# Reading the interface of a minibinder against an Aha1-like protein

The target is an Activator of Hsp90 ATPase homologue 1/2-like C-terminal domain-containing protein from Bacteria candidate phyla.

Target sequence: MKSLKQTYIINAPVKEVWKALTDPKYIEGWGAGKCVMDEKEGTNFSLWGESIWGRNTKVVSGKLLIQDWYSDETPKWKSPSIVTFELVEENGNTKLDLTQENIPEKDFQNIFDGWKDYYVGPLKAFVESKN

Starting minibinder, 93 residues: QLYSLSYQLRQVIELSDEQLAELFADNPGMTAMLLKFAELLRERKAAGWDPENPESDPDDDEQARRRLRMALRIFAAISDEFSERLEEYKKKQ

The predicted pose of the binder on its target:
């Protein structure tokens, strides 16, 4: 099992980045397809239809989101991966620190690149266009 | 709505990056994702992948096959919107 860490500087207020993680209209806006999401601790979520799903395990509004992540590609996973988003506002921009733990080695590089290509990259472009 | 997946994938490959950006000119997030997807599809096609048989990739590199499969699932989740934008784009041409 492997872990990843990525840091993004997003030229948008932390409140807008938080909405892009937790508000279904923002999530669908930046390209995660149909989703289910609520920023309440203990609730289930899904992205890209049901291709990714999981549970919001810790929520500190505007600061910290921890999620259990499952994929329909991973029926072999007996337990989820754990995704953490940490946000800090710096000079009107947002520093987003992403970690993911418990990643199968075979999927690591594709997941690592996929965060930039299909999640945080599009999210960044979307919120920056709204400033 | 009426475009098959194979047709949509061919359009992603064949349209230029500038043309693809026009489809989602009002949405830089969708544009960013679409351009990355197009880059991947062109690379896979050059390696022998056939958009007419999108789920069959002849590359013996398992990582490349997993990457394409993930990208195709992501695209499928937004394909209705892509079809609508493609139709609008073609009407304006």
């Amino acid at each position: 099992m492997k872990s990843l860490k990525q840091t993004y500087i997003i030229n948008a207020p932390v409140k807008e980045v938080w909405k892009a993680l937790t508000d279904p209209k923002y999530i669908e806006g930046w390209g995660a397809g149909k989703c289910v999401m609520d920023e309440k601790e203990g609730t289930n979520f899904s992205l890209w239809g049901e291709s990714i799903w999981g549970r919001n395990t810790k929520v500190v509004s505007g600061k910290l989101l921890i999620q259990d992540w499952y994929s329909d590609e991973t029926p072999k996973w007996k337990s989820p991966s754990i995704v953490t988003f940490e946000l800090v506002e710096e000079n009107g921009n947002t520093k987003l620190d992403l970690t993911q733990e418990n990643i199968p080695e075979k999927d690591f590089q594709n997941i690592f690149d996929g965060w930039k290509d299909y999640y945080v990259g599009p999210l960044k472009a979307f919120v920056e266009s709204k400033n | 709505q009426l475009y098959s997946l194979s047709y949509q994938l061919r359009q992603v490959i064949e349209l230029s990056d500038e043309q693809l950006a026009e489809l989602f000119a009002d949405n830089p997030g969708m544009t960013a994702m679409l351009l990355k997807f197009a880059e991947l599809l062109r690379e896979r096609k050059a390696a022998g992948w056939d958009p007419e048989n999108p789920e069959s990739d002849p590359d013996d590199d398992e990582q490349a096959r997993r990457r394409l499969r993930m990208a195709l699932r992501i695209f499928a989740a937004i394909s209705d919107e892509f079809s609508e934008r493609l139709e609008e784009y073609k009407k304006k041409q």

The target site combines nonpolar side chains (W48, Y118, P122, F126), acidic ones (D72, E73, D107, D117), the amide N110 and the basic K106. The binder meets it mainly with helices 3 and 4. All structures and binding effects here are computed, not measured, and may be mistaken.

Each trial makes substitutions in the parent sequence, the best binder so far, and they carry forward only if the result ranks higher.

## Trial 1

Problem: What does P28I+R67Y+R73Y do?

Solution: Predicted affinity is about unchanged. On helix 4, Y67 trades a salt bridge to target D113 for broader packing and a hydrogen bond to D117, while Y73 gives up the bridges to target D72 and E73. I28 packs as proline does. Gains and losses may cancel.

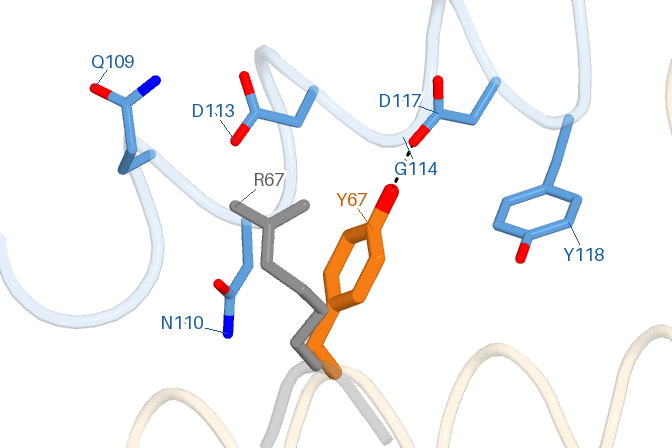
R67Y, with the old side chain gray, the new one orange, and target residues including N110, D113, D117 and Y118 blue. In every panel, a dashed line is a polar contact in that particular model; the description keeps to bonds found in a majority of the models.

## Trial 2

Problem: How does M33L+I74E fare?

Solution: It is predicted to destabilize the complex severely. L33 keeps methionine's contacts, but where I74 touches target W48 and Y118, E74 retains only W48, and the binder shifts. Placing a charge against aromatic rings is the likely cost.

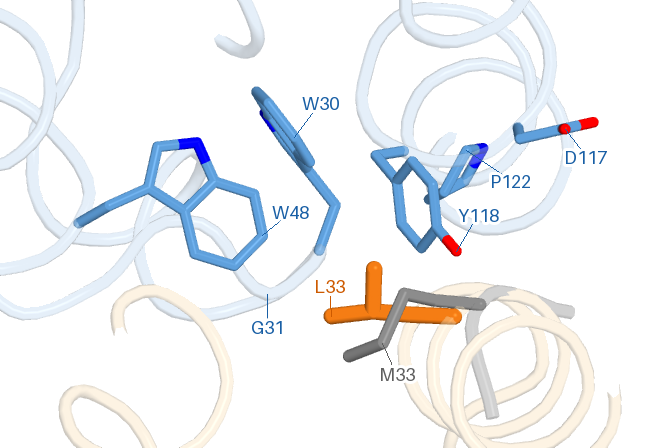
M33L beside target G31, Y118 and P122.

## Trial 3

Problem: What follows from R66S+R73K+I74M, all on helix 4?

Solution: The set is computed to be favorable and becomes the parent sequence. S66 replaces a salt bridge to target D107 with a hydrogen bond to E73. K73 keeps the bridges to target D72 and E73. Flexible M74 still lies against target W48 and Y118, and binder M33 now reaches target W30 and W48. No single substitution can take the credit.

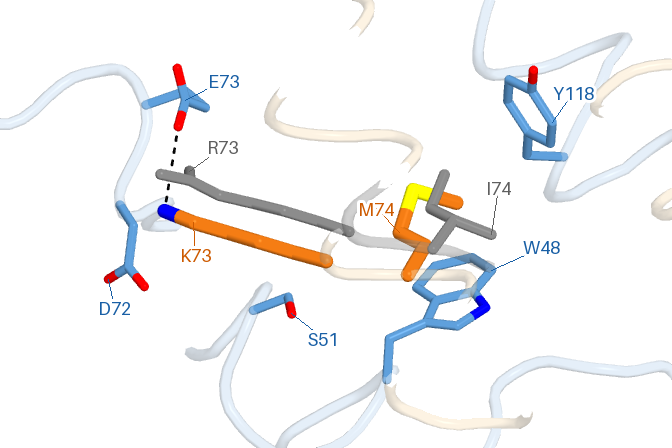
R73K+I74M with target W48, D72, E73 and Y118.

## Trial 4

Problem: What about M33F+D50N?

Solution: It ranks level with the parent sequence. On helix 3, F33 keeps target W48 and Y118 but loses W30, G31 and P122, so aromatic packing perhaps offsets a narrower reach. Binder loop position 50 has no lasting contact either way.

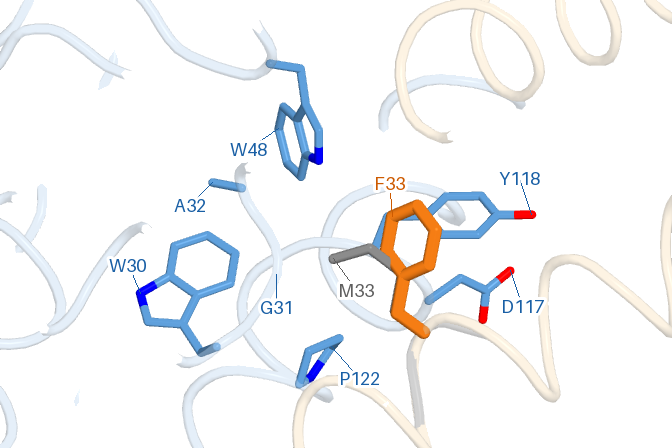
M33F near target W48, Y118 and P122.

## Trial 5

Problem: Where does P28F+F37L+M74Q rank?

Solution: Far lower, and the binder cannot be placed reliably, so its new contacts are unknown. A polar amide at position 74 plausibly suits target W48 and Y118 poorly, echoing glutamate, although either helix 3 substitution could contribute.

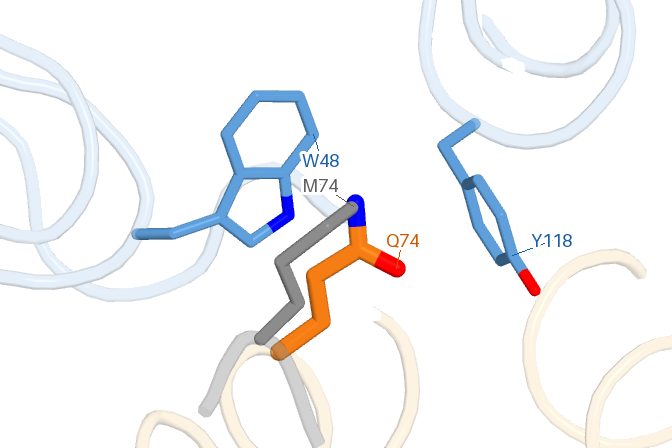
M74Q with target W48 and Y118.

## Trial 6

Problem: Does Q8L+L40V matter?

Solution: Predicted affinity is lower. Before and after, position 8 has no stable target contact and position 40 only grazes target Y118. Binder M33, however, loses target W30 and W48. Valine, a poorer helix former than leucine, may disturb helix 3.

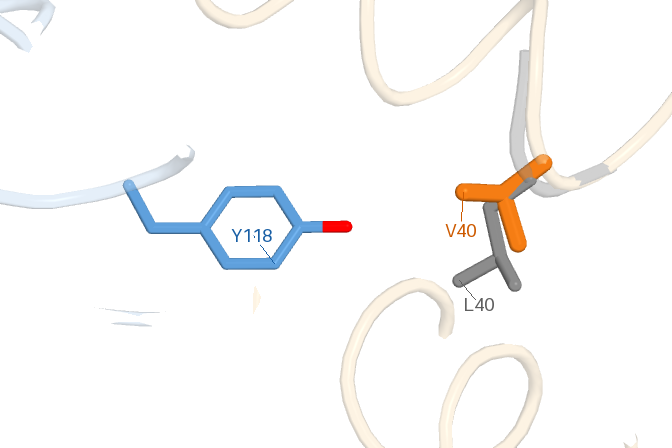
L40V near target Y118.

## Trial 7

Problem: What happens with K36R+L40P+S66R?

Solution: The combination is computed to be strongly unfavorable. R36 preserves lysine's contacts with target D117 and Y118. R66 regains the bridge to target D107 but approaches the like charge of K106. P40 hardly meets the target, yet proline lacks a backbone amide hydrogen and probably disrupts helix 3.

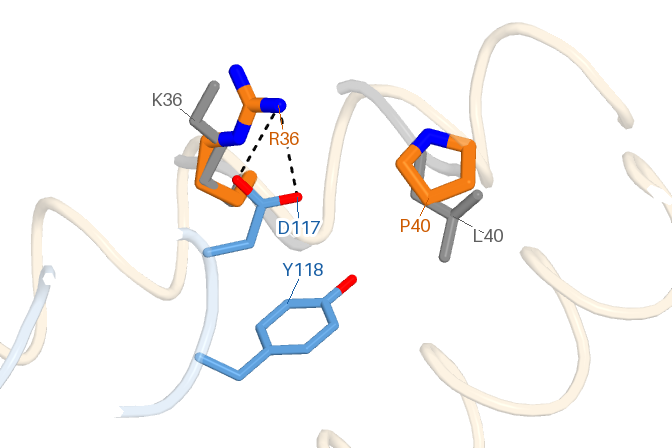
K36R+L40P with target D117 and Y118.

## Trial 8

Problem: How does M33F+F37I compare?

Solution: The pair is predicted to stabilize the complex and joins the parent sequence. I37 rests against target Y118, which F37 only brushes, and F33 covers target G31, W48, Y118 and P122. Since M33F brings no gain in trial 4, F37I seems to make the difference, alone or by making room for the ring one turn away.

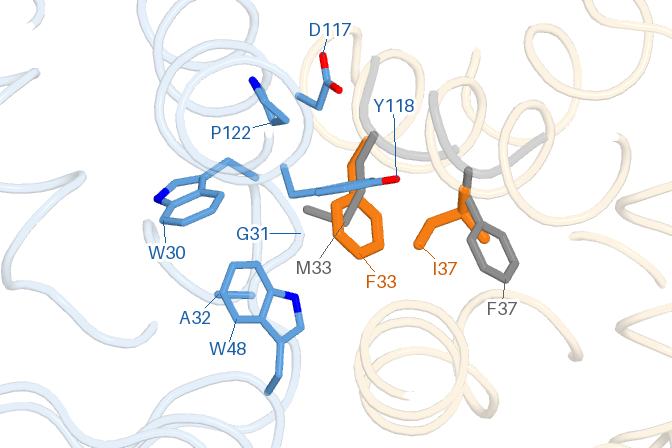
M33F+F37I with target G31, W48, Y118 and P122.

## Trial 9

Problem: What is the effect of Y7F+A71V+Y89F?

Solution: The ranking hardly moves. V71 gives helix 4 another contact with target Y118, but binder M70 loses target S51 and I52. Positions 7 and 89 remain outside the interface.

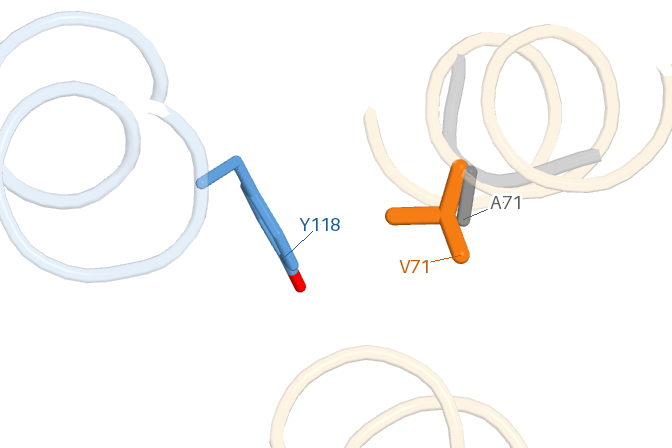
A71V beside target Y118.

## Trial 10

Problem: And Q1S+L23V+A71V?

Solution: Predicted affinity stays about level. Positions 1 and 23 form no lasting contacts, and V71 again reaches target Y118. In both A71V trials binder A32 loses target P122, suggesting that one contact is exchanged for another.

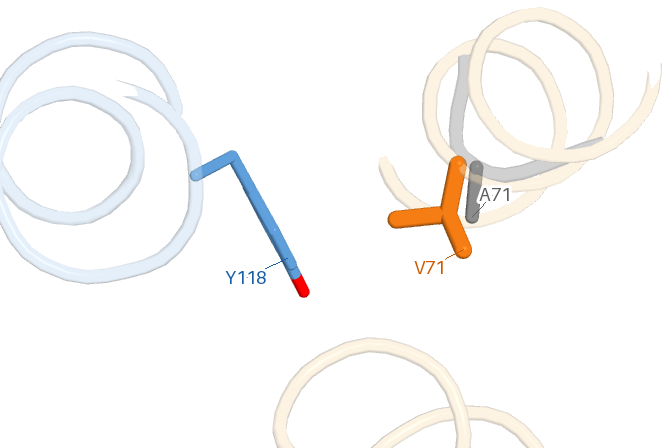
A71V and target Y118.

## Trial 11

Problem: What does M30Q+A32V+K73Y bring?

Solution: It ranks lower. Q30 swaps packing at target G31 for a hydrogen bond to the E28 backbone, and V32 keeps target P122. Y73 loses the salt bridges to target D72 and E73, a plausible cost that Y67 may have masked in trial 1.

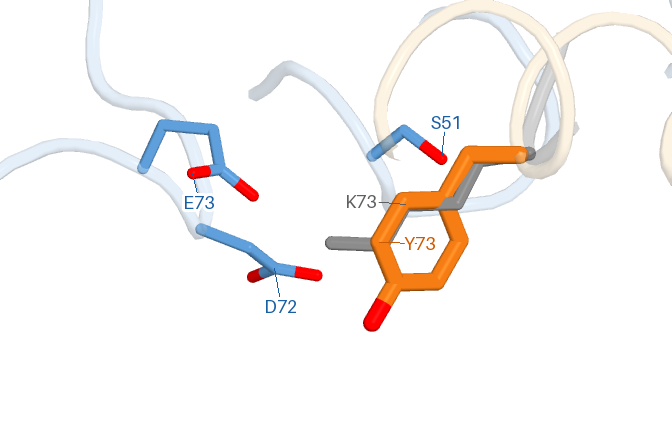
K73Y with target S51, D72 and E73.

## Trial 12

Problem: How does the complex respond to M30L+L40E+R67Q?

Solution: The substitutions are predicted to destabilize it. L30 moves from target G31 to G29 and W30, and Q67 touches target N110 without arginine's hydrogen bond. E40 still only skims target Y118, so its charge may instead upset the binder's own packing.

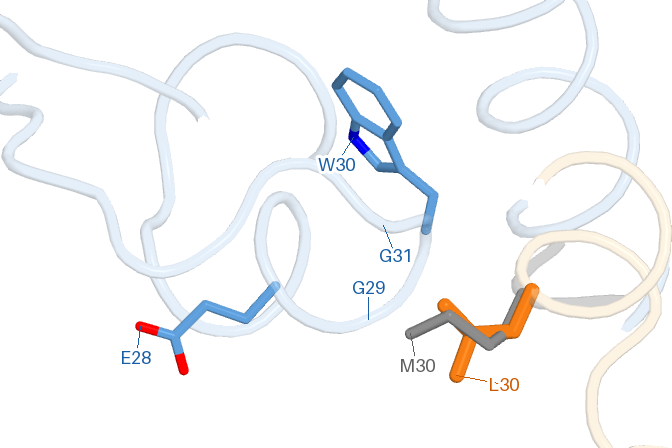
M30L near target G29, W30 and G31.

## Trial 13

Problem: What comes of K36G+L40Y+R69E?

Solution: It is computed to be unfavorable. G36 loses lysine's packing and its bridge to target D117, while E69 turns attraction to target E73 into likely repulsion. The larger Y40 gains no real hold on target Y118.

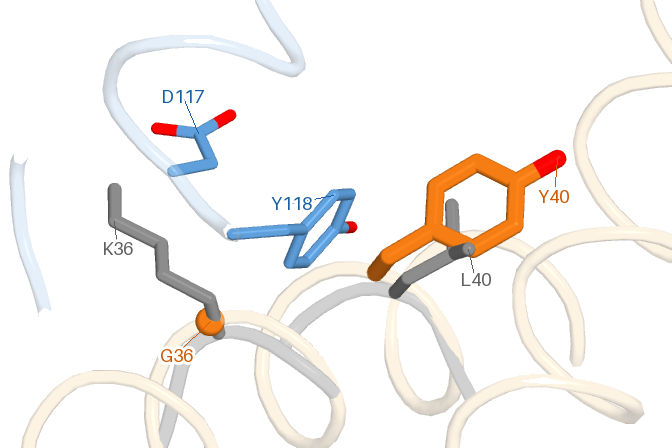
K36G+L40Y beside target D117 and Y118.

## Trial 14

Problem: Where does P28T+S66R+M74L land?

Solution: Predicted affinity is lower, although T28 adds hydrogen bonds to target S129 and the A125 backbone. L74 keeps methionine's aromatic partners. R66 again approaches target K106, and binder Q63 loses its hydrogen bonding to target N110, as in trial 7. Arginine may crowd this corner.

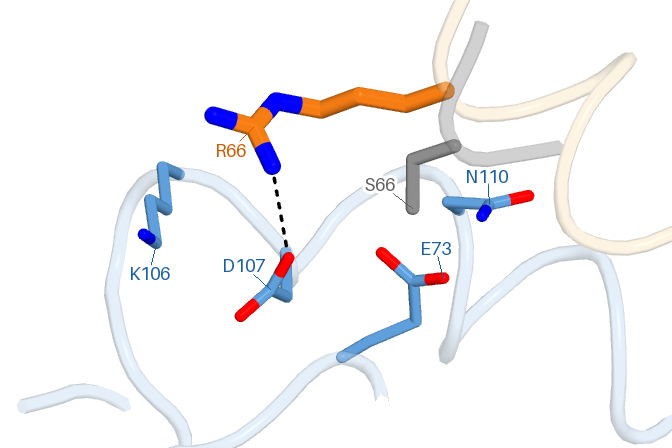
S66R among target E73, K106, D107 and N110.

## Trial 15

Problem: What does R67K+K73Q+M74V do to the ranking?

Solution: The design ranks far lower. K67 loses the hydrogen bond to target N110, and Q73 the bridges to target D72 and E73. The shorter V74 still touches target W48 and Y118, but binder F33 loses W48. These losses probably add up.

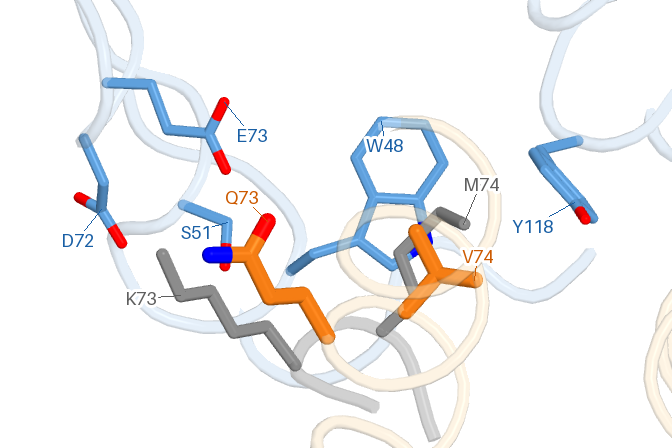
K73Q+M74V with target W48, D72, E73 and Y118.

## Trial 16

Problem: How does A32V+K45A+E52D fare?

Solution: It is computed to be roughly neutral. V32 extends from target P122 to A125, while binder M70 loses target S51 and I52, perhaps an even trade. Binder positions 45 and 52 do not engage the target.

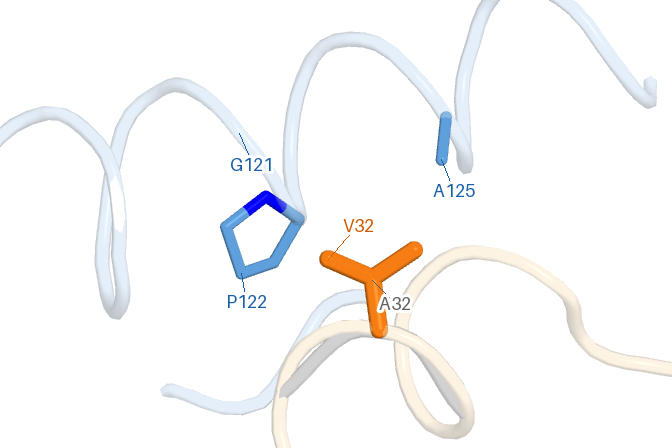
A32V beside target P122 and A125.

## Trial 17

Problem: What follows from A64K+K91R on helix 4?

Solution: Predicted affinity is essentially the same. Neither position holds a target contact before or after, so the added positive charge apparently finds no acidic partner.

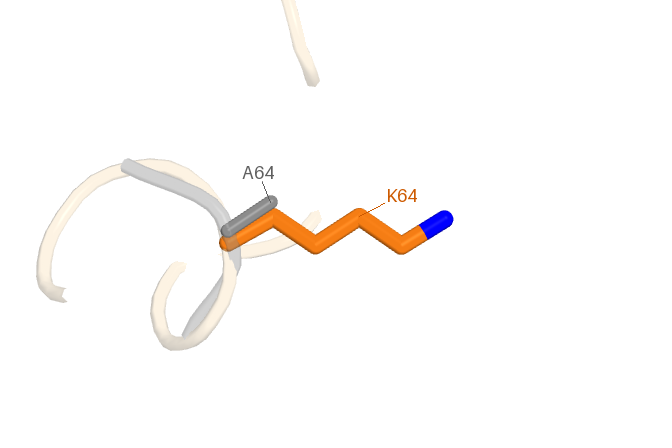
A64K, with no target residue close enough to draw.

## Trial 18

Problem: What about A25P+S56R in the binder's loops?

Solution: It ranks alongside the parent sequence. Neither the old nor the new side chains contact the target consistently, which may explain the tolerance.

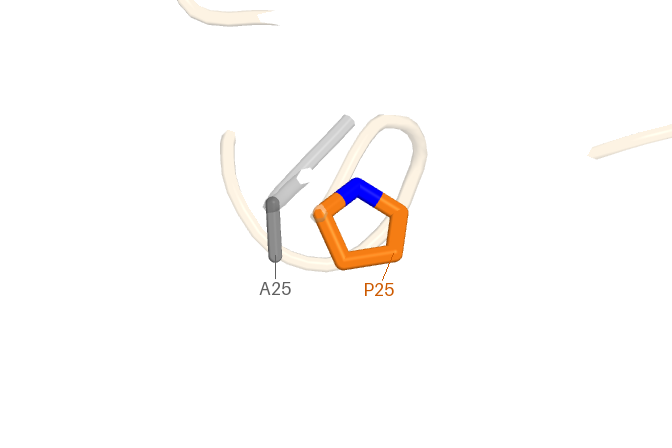
A25P, with no target residue within drawing range.

## The final design

The best design comes from trial 8 and carries M33F+F37I+R66S+R73K+I74M. It ranks far higher than the start, and its interface is predicted with confidence.

Final sequence: QLYSLSYQLRQVIELSDEQLAELFADNPGMTAFLLKIAELLRERKAAGWDPENPESDPDDDEQARSRLRMALKMFAAISDEFSERLEEYKKKQ

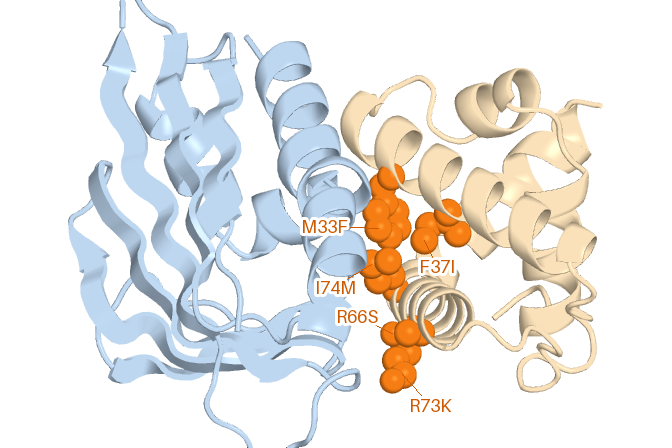
The final complex, with the target pale blue, the binder pale orange and side chains that differ from the start as orange spheres.

## What this target wants

The predictions favor a nonpolar center, with binder F33, I37, M74 and A77 covering the patch formed by target W48, Y118 and P122. Around it they favor positive side chains that reach specific acids: binder K36 for target D117, and binder R69 and K73 for the target's D72 and E73 patch. Hydrogen bonds complete the rim, from a small S66 to target E73, from Q63 and R67 to target N110, and from N27 to the target's G29 backbone.

They argue against a charged or polar residue at binder position 74, arginine at 66, an acid at 69, and dropping the charge at 36 or 73 without compensation. Every design replacing binder L40 ranks lower, suggesting a structural role. Extra bulk at 32 or 71 brings no predicted gain, nor do substitutions away from the interface. Because the substitutions come in groups, each single-position preference remains an inference.